# A minibinder interface with a cyclic-phosphate processing Receiver domain

The starting design is an 88-residue helical minibinder that lays its first helix across strands and helices near the C-terminal end of the target sequence. The target is a Cyclic-phosphate processing Receiver domain-containing protein from a marine sediment metagenome.

Target sequence: MLVFILEDDPVRMEKFIRELSCDEIHHVETVDAGKELLLKNKYDLLLLDHDLGGEQMVDSWKQNTGYQLAKFIPKTQNKDTPCITHTCNPAGADNILSVLPHAIKVPFPSLNIAAIGEFVEQHKQGM

Starting binder: MSERKRELRRFRGQFLLMMGPNGEQTAEPEQLKIFLEELKEFIEEEEKPDEEFTAVFEEVREAAENGELSSKLMKKFYKAFKKKFKKQ

Binder L17 nestles among target I84, I104, V106, L111, I116 and F119, and makes a backbone-to-backbone hydrogen bond with target N112. Binder L16 and M18 flank it, while binder R9 reaches toward the target's C-terminal tail.

All structures and effects described here are computational predictions, not measurements. Each mutant is built on and compared with the template, meaning the best design so far. Mutations always refer to the binder.

## Helix 1 and its surroundings

Q14F and Q31L on the binder: predicted binding is sharply down against the template. Binder Q14 rests on target I104 and hydrogen-bonds to the backbone of K105, whereas phenylalanine leans on target V106. Leucine at 31 only grazes target P107 and S110, which glutamine contacts well. A bulky ring may fit poorly along this strand, but either mutation could be responsible.

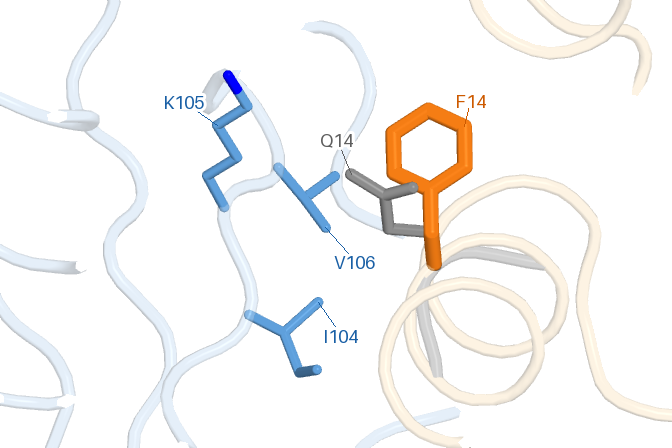
Q14F beside target I104, K105 and V106, with the old side chain gray, the new one orange and target residues blue. These views use one predicted model apiece and draw its polar contacts as dashes; the text counts only contacts that most of the models share.

Consider L16Q with Q31E. Relative to the template, predicted affinity is lowered. Binder L16 covers A115, E118 and F119 on a target helix. Glutamine keeps only F119 of these and adds a hydrogen bond to target Q122, while binder position 31 retains its partners. The new bond probably does not repay the lost nonpolar packing, though the added charge at 31 may also matter.

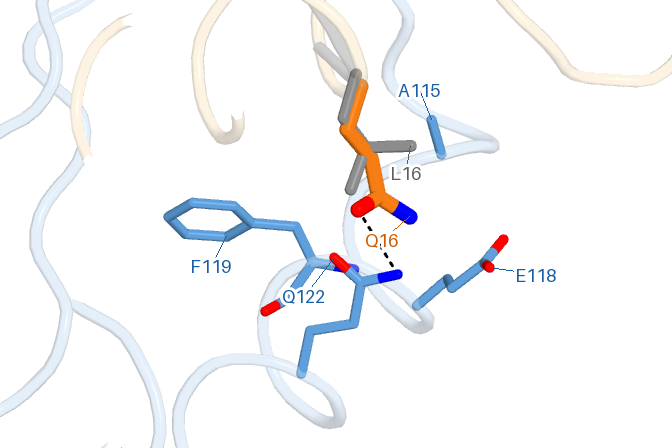
L16Q with target A115, E118, F119 and Q122.

Summary for R9A with K87D: a predicted setback. Binder R9 hydrogen-bonds to target H123 and lies against M127, and alanine reaches neither. Binder position 87 has no lasting target contact in either form, so shortening the arginine is the likelier cause.

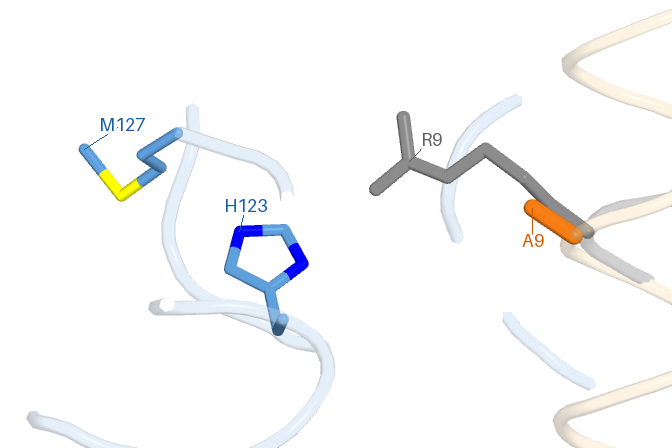
R9A with target H123 and M127.

The combination R9M, F11L, Q31M and S70N is likely detrimental to binding. Methionine at 9 meets target G126 but cannot replace arginine's hydrogen bond to H123. Methionine at 31 keeps target P107 and loses S110. Binder positions 11 and 70 stay clear of the target, which points toward the methionines without separating them.

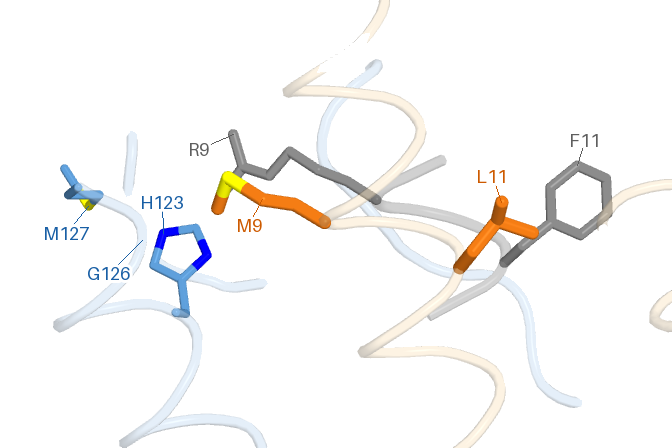
R9M and F11L, shown with target H123, G126 and M127.

L16I with K82I is predicted to strengthen binding. Isoleucine at 16 keeps target E118 and F119 and exchanges A115 for Q122. Binder position 82, on helix 4 and previously out of contact, now brushes target Q122 too. Binder T26 gains a hydrogen bond to the target S110 backbone, while binder R6, R9 and Q14 lose some packing. The branched, nonpolar side chains may fit the target helix better, and both mutations enter the template.

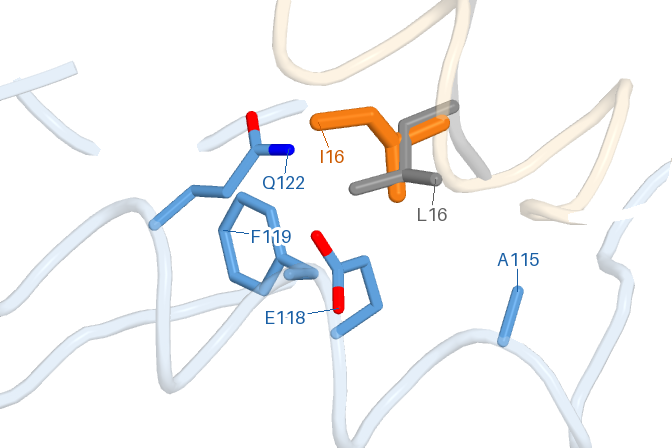
L16I with target A115, E118, F119 and Q122.

## The target strand and the P109 to N112 stretch

Q14N and M18Q on the binder: computed binding falls far below the template's. Asparagine is a carbon shorter than glutamine and only skims target I104 to V106, without the bond to the K105 backbone. Glutamine at 18 keeps target V106 and adds S110, which binder Q31 releases. Shorter reach at 14 and a polar amide against a valine are both plausible costs.

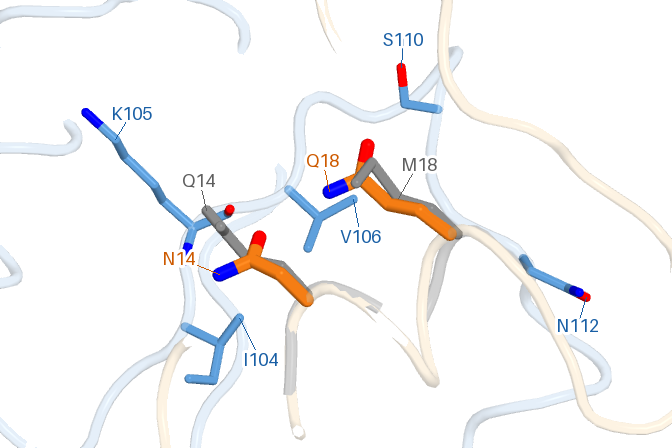
M18Q and Q14N with target I104, K105, V106, S110 and N112.

Consider R6M with E28P. Modelled affinity is greatly lowered. Binder position 6 hardly meets target P101 before or after. Proline at 28 sits against target P109 and S110, but the backbone hydrogen bond that binder E28 makes to S110 is gone. Binder M18 and Q31 also lose packing, despite gains elsewhere. Proline lacks a backbone NH and restricts the chain, so it may distort this binder loop.

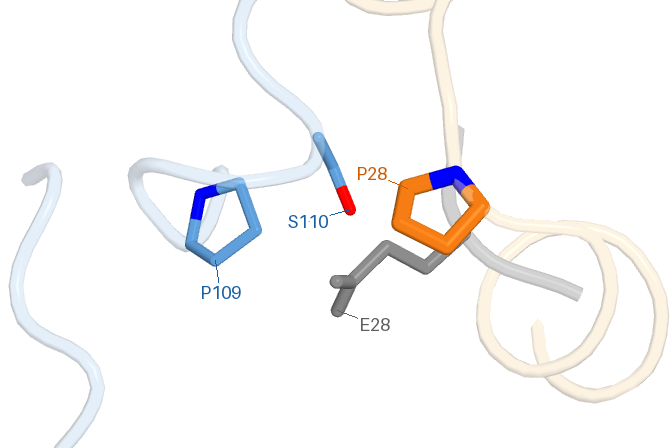
E28P with target P109 and S110.

Summary for R10K, M19S, E24Q and E28N: a large predicted setback. Binder positions 10 and 19 remain marginal, and 24 loses its faint touch on target N112. Asparagine at 28 keeps only a loose approach to target P109 and S110. Binder T26 loses its bond to target S110, and binder M18 leaves target V106. The loop region seems to loosen, but no single mutation can be blamed.

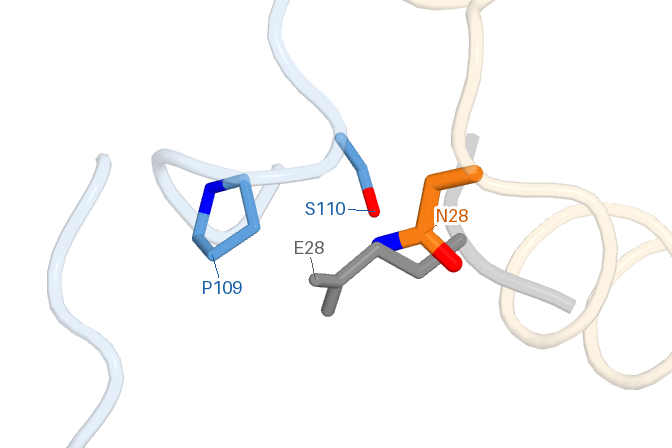
E28N with target P109 and S110.

The combination R12L, T26S, E28S and S70N is likely beneficial for binding. Leucine at 12 keeps arginine's contact with target M127, offering it a nonpolar partner. Serine at 26 stays against target N112 without threonine's bonds to the target backbone, serine at 28 leaves the interface, and position 70 remains outside it. Meanwhile binder R9, R10 and P21 gain packing against target M127, I104 and E118, respectively. Smaller loop residues may let the binder settle differently, though no mutation is isolated. All four join the template.

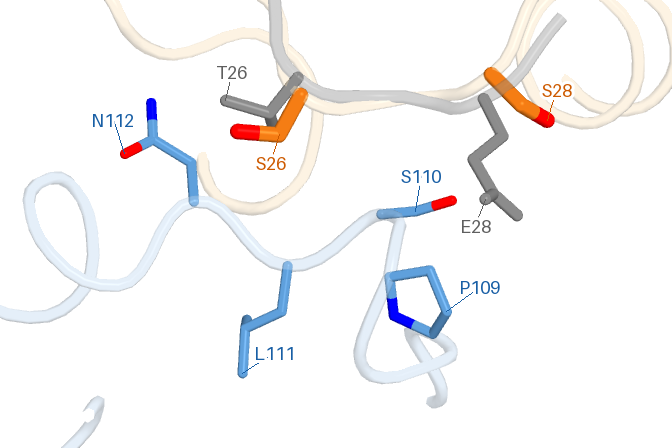
T26S and E28S with target P109, S110, L111 and N112.

## The target's C-terminal helix and tail

R9M with I16L is predicted to weaken binding greatly. In this template, binder R9 hydrogen-bonds to the backbone of target H102 and lies against H102 and M127. Methionine contacts target H123 and M127 but gives up H102. Leucine at 16 keeps target E118 and F119 and loses Q122. Both losses may contribute.

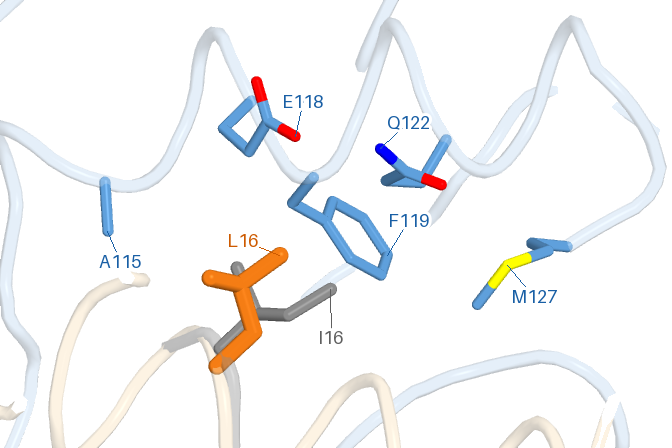
I16L with target A115, E118, F119, Q122 and M127.

R9M and Q31M on the binder: predicted binding is down against the template. Methionine at 9 trades target H102 and M127 for H123, and binder L12 and F85 lose M127 as well. Position 31 moves from grazing target S110 to resting on P107, and binder S26 gains bonds to the target backbone. These additions apparently fail to offset the losses around position 9.

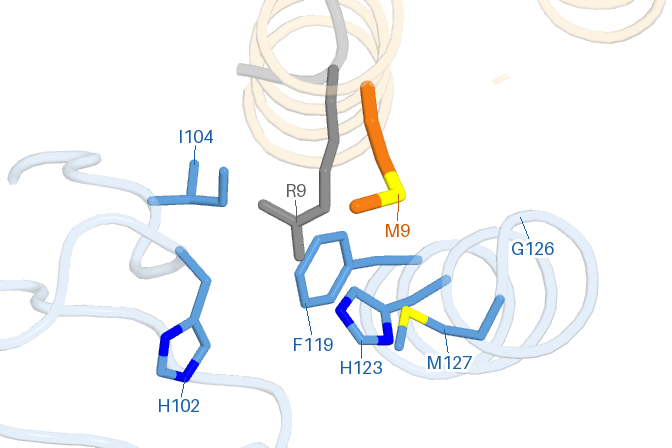
R9M with target H102, I104, F119, H123, G126 and M127.

Consider R9H with M18F. Expected affinity is much lower than the template's. Histidine at 9 contacts only target H123, and binder L12 and F85 again part from target M127. Though polar, histidine probably lacks arginine's reach to the target H102 backbone. Phenylalanine at 18 meets the same target residues as methionine, V106 and S110, so any cost of its bulk is not evident from the contacts.

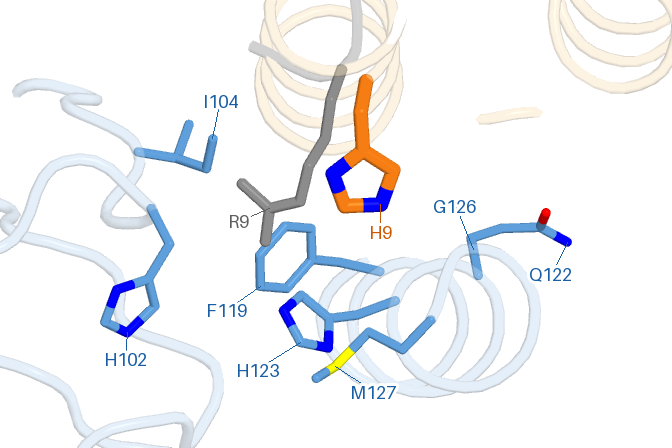
R9H amid target residues including H102, H123 and M127.

Summary for L12E with S28N: a major setback in the prediction. Glutamate at 12 leaves target M127 and only just reaches Q122, while asparagine at 28 picks up faint contact with target P109 and S110. Binder R9 shifts its packing from target H102 and M127 to H123, and binder E24 loses a backbone hydrogen bond with target N112. A carboxylate is probably a poor neighbor for the tail's methionine.

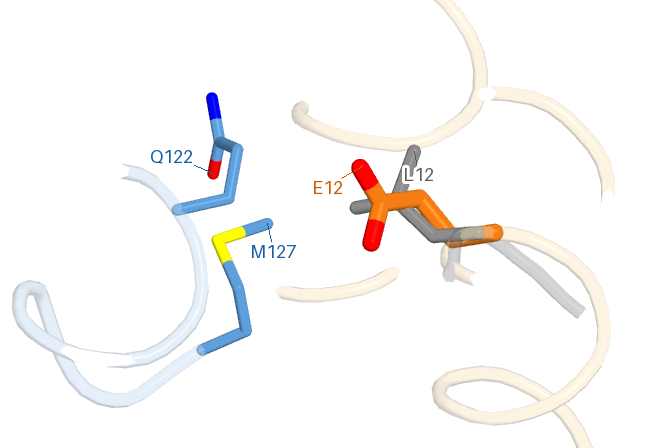
L12E with target Q122 and M127.

## The binder loop and the contact face of helix 1

P21H with S26T is likely to be strongly detrimental to binding. Histidine at 21 keeps proline's contact with target E118 and adds a hydrogen bond to it. Threonine at 26 keeps target N112 and bonds to the S110 backbone. However, binder R9 and Y78 lose packing against target H102 and E118, respectively, and binder E24 loses its backbone bond to target N112. The new bonds may come at the expense of the wider fit.

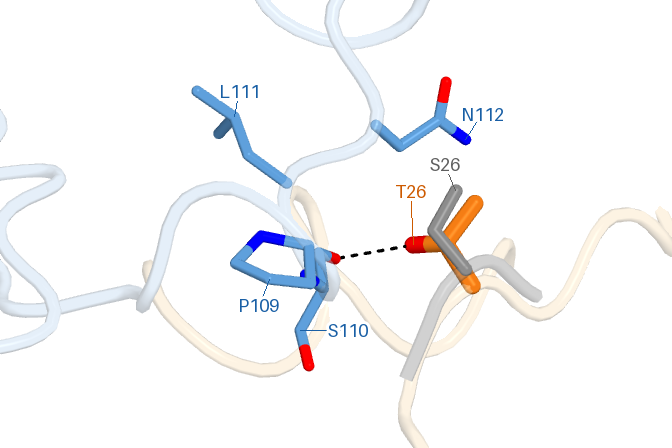
S26T with target P109, S110, L111 and N112.

Together, G13Q, I16L, N70T and I82K greatly weaken modelled binding. Binder G13 lies just within reach of target I104, F119 and M127, and glutamine there presses against I104 and F119. Positions 16 and 82 both leave target Q122, for A115 and M127 respectively, while 70 stays out of contact. A side chain at 13 may crowd a spot where glycine lets the helix come close, though the loss of target Q122 could also count.

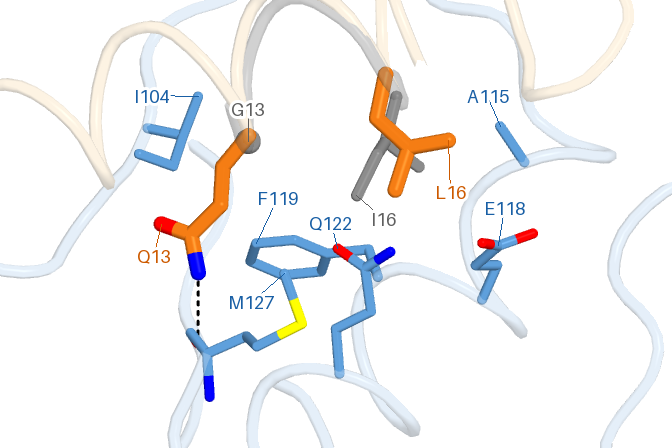
I16L and G13Q with target I104, A115, E118, F119, Q122 and M127.

R10L and L12A on the binder: computed binding is far down. Binder R10 lies along target I104, whereas leucine only skims target P101, A103 and I104. Alanine at 12 still meets target M127, but has less surface to offer than leucine. Binder I82 also loses target Q122, and binder E24 its backbone bond to target N112. Side-chain length may matter at either mutated site.

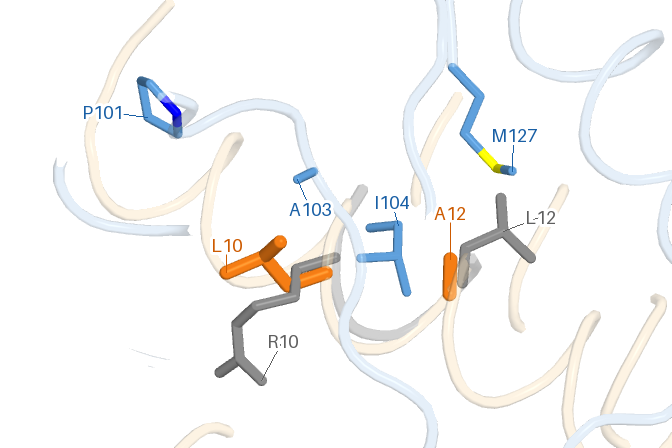
R10L and L12A with target P101, A103, I104 and M127.

Consider G13Q with S26T. Predicted affinity is lowered by a wide margin. Glutamine again meets target I104 and F119, and threonine again adds a bond to the target S110 backbone. Yet binder R9, I16 and Y78 lose packing against target H102, Q122 and E118, respectively. Added bulk may displace the binder, although neither mutation is tested alone.

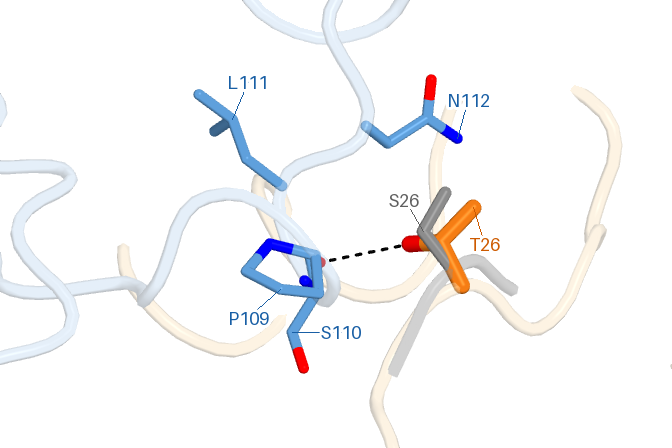
S26T beside target P109 through N112.

Summary for Q14E with M19F: a predicted improvement. Glutamate at 14 has no side-chain donor, loses glutamine's hydrogen bond to the target K105 backbone, and only brushes I104 and K105. Phenylalanine at 19, like methionine, scarcely meets target N112, and binder E24 loses its backbone bond there. The contacts do not explain the gain. Attraction between the glutamate and target K105 is one possibility. Both mutations enter the template.

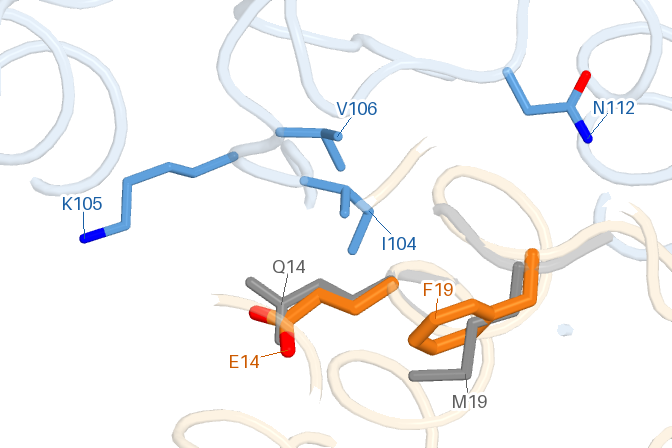
Q14E and M19F with target I104, K105, V106 and N112.

R9K with F19R is likely very detrimental to binding. Lysine at 9 keeps the positive charge and the contact with target M127, but bonds to that residue's backbone and abandons target H102. Arginine at 19 remains at the fringe of target N112, and binder I82 loses target Q122. Charge alone seems insufficient at 9, though losing the nonpolar residue at 19 may share the blame.

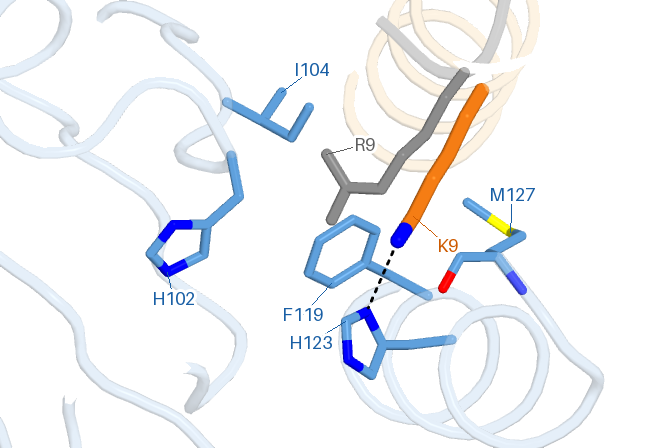
R9K with target H102, I104, F119, H123 and M127.

## The whole interface

The best design is the template produced by Q14E and M19F, which also carries R12L, L16I, T26S, E28S, S70N and K82I. It is predicted to bind far better than the starting design, and its interface is modelled with confidence.

Final binder: MSERKRELRRFLGEFILMFGPNGEQSASPEQLKIFLEELKEFIEEEEKPDEEFTAVFEEVREAAENGELNSKLMKKFYKAFIKKFKKQ

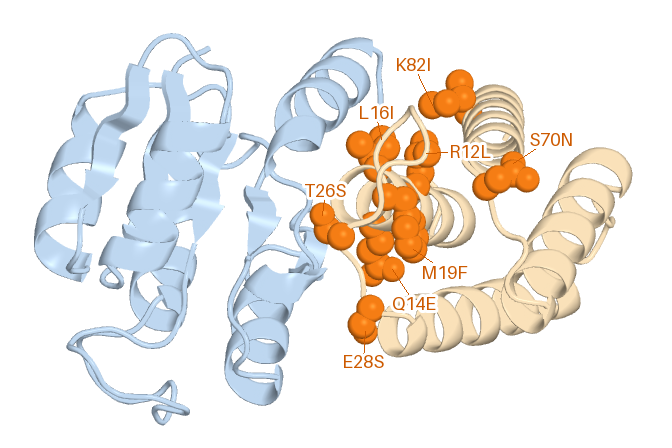
The final complex, with the target pale blue, the binder pale orange and side chains that differ from the start as orange spheres.

The predictions favor a nonpolar center on the binder's first helix. Binder L17, never varied, occupies the target's hydrophobic patch, with binder M18 on target V106 and binder I16 against target E118, F119 and Q122. Binder I82 adds to the contact with target Q122, while binder L12 and F85 give target M127 nonpolar partners.

Around that center, they favor arginine at binder position 9, spanning target H102 and M127, and arginine at 10, along target I104. Every mutant that replaces binder R9 fares worse. In the best design, binder P21 and Y78 meet target E118, binder E24 and a small serine at 26 meet target N112, and binder E14 and F19 sit at the margins.

The predictions argue against polar replacements at binder positions 16 and 18, an acidic or very small residue at 12, glutamine in place of G13, and proline or asparagine at 28. These preferences are inferences, since every mutant combines mutations. Overall, the predictions favor preserving packing across the target's helix and tail over adding local hydrogen bonds that disturb it.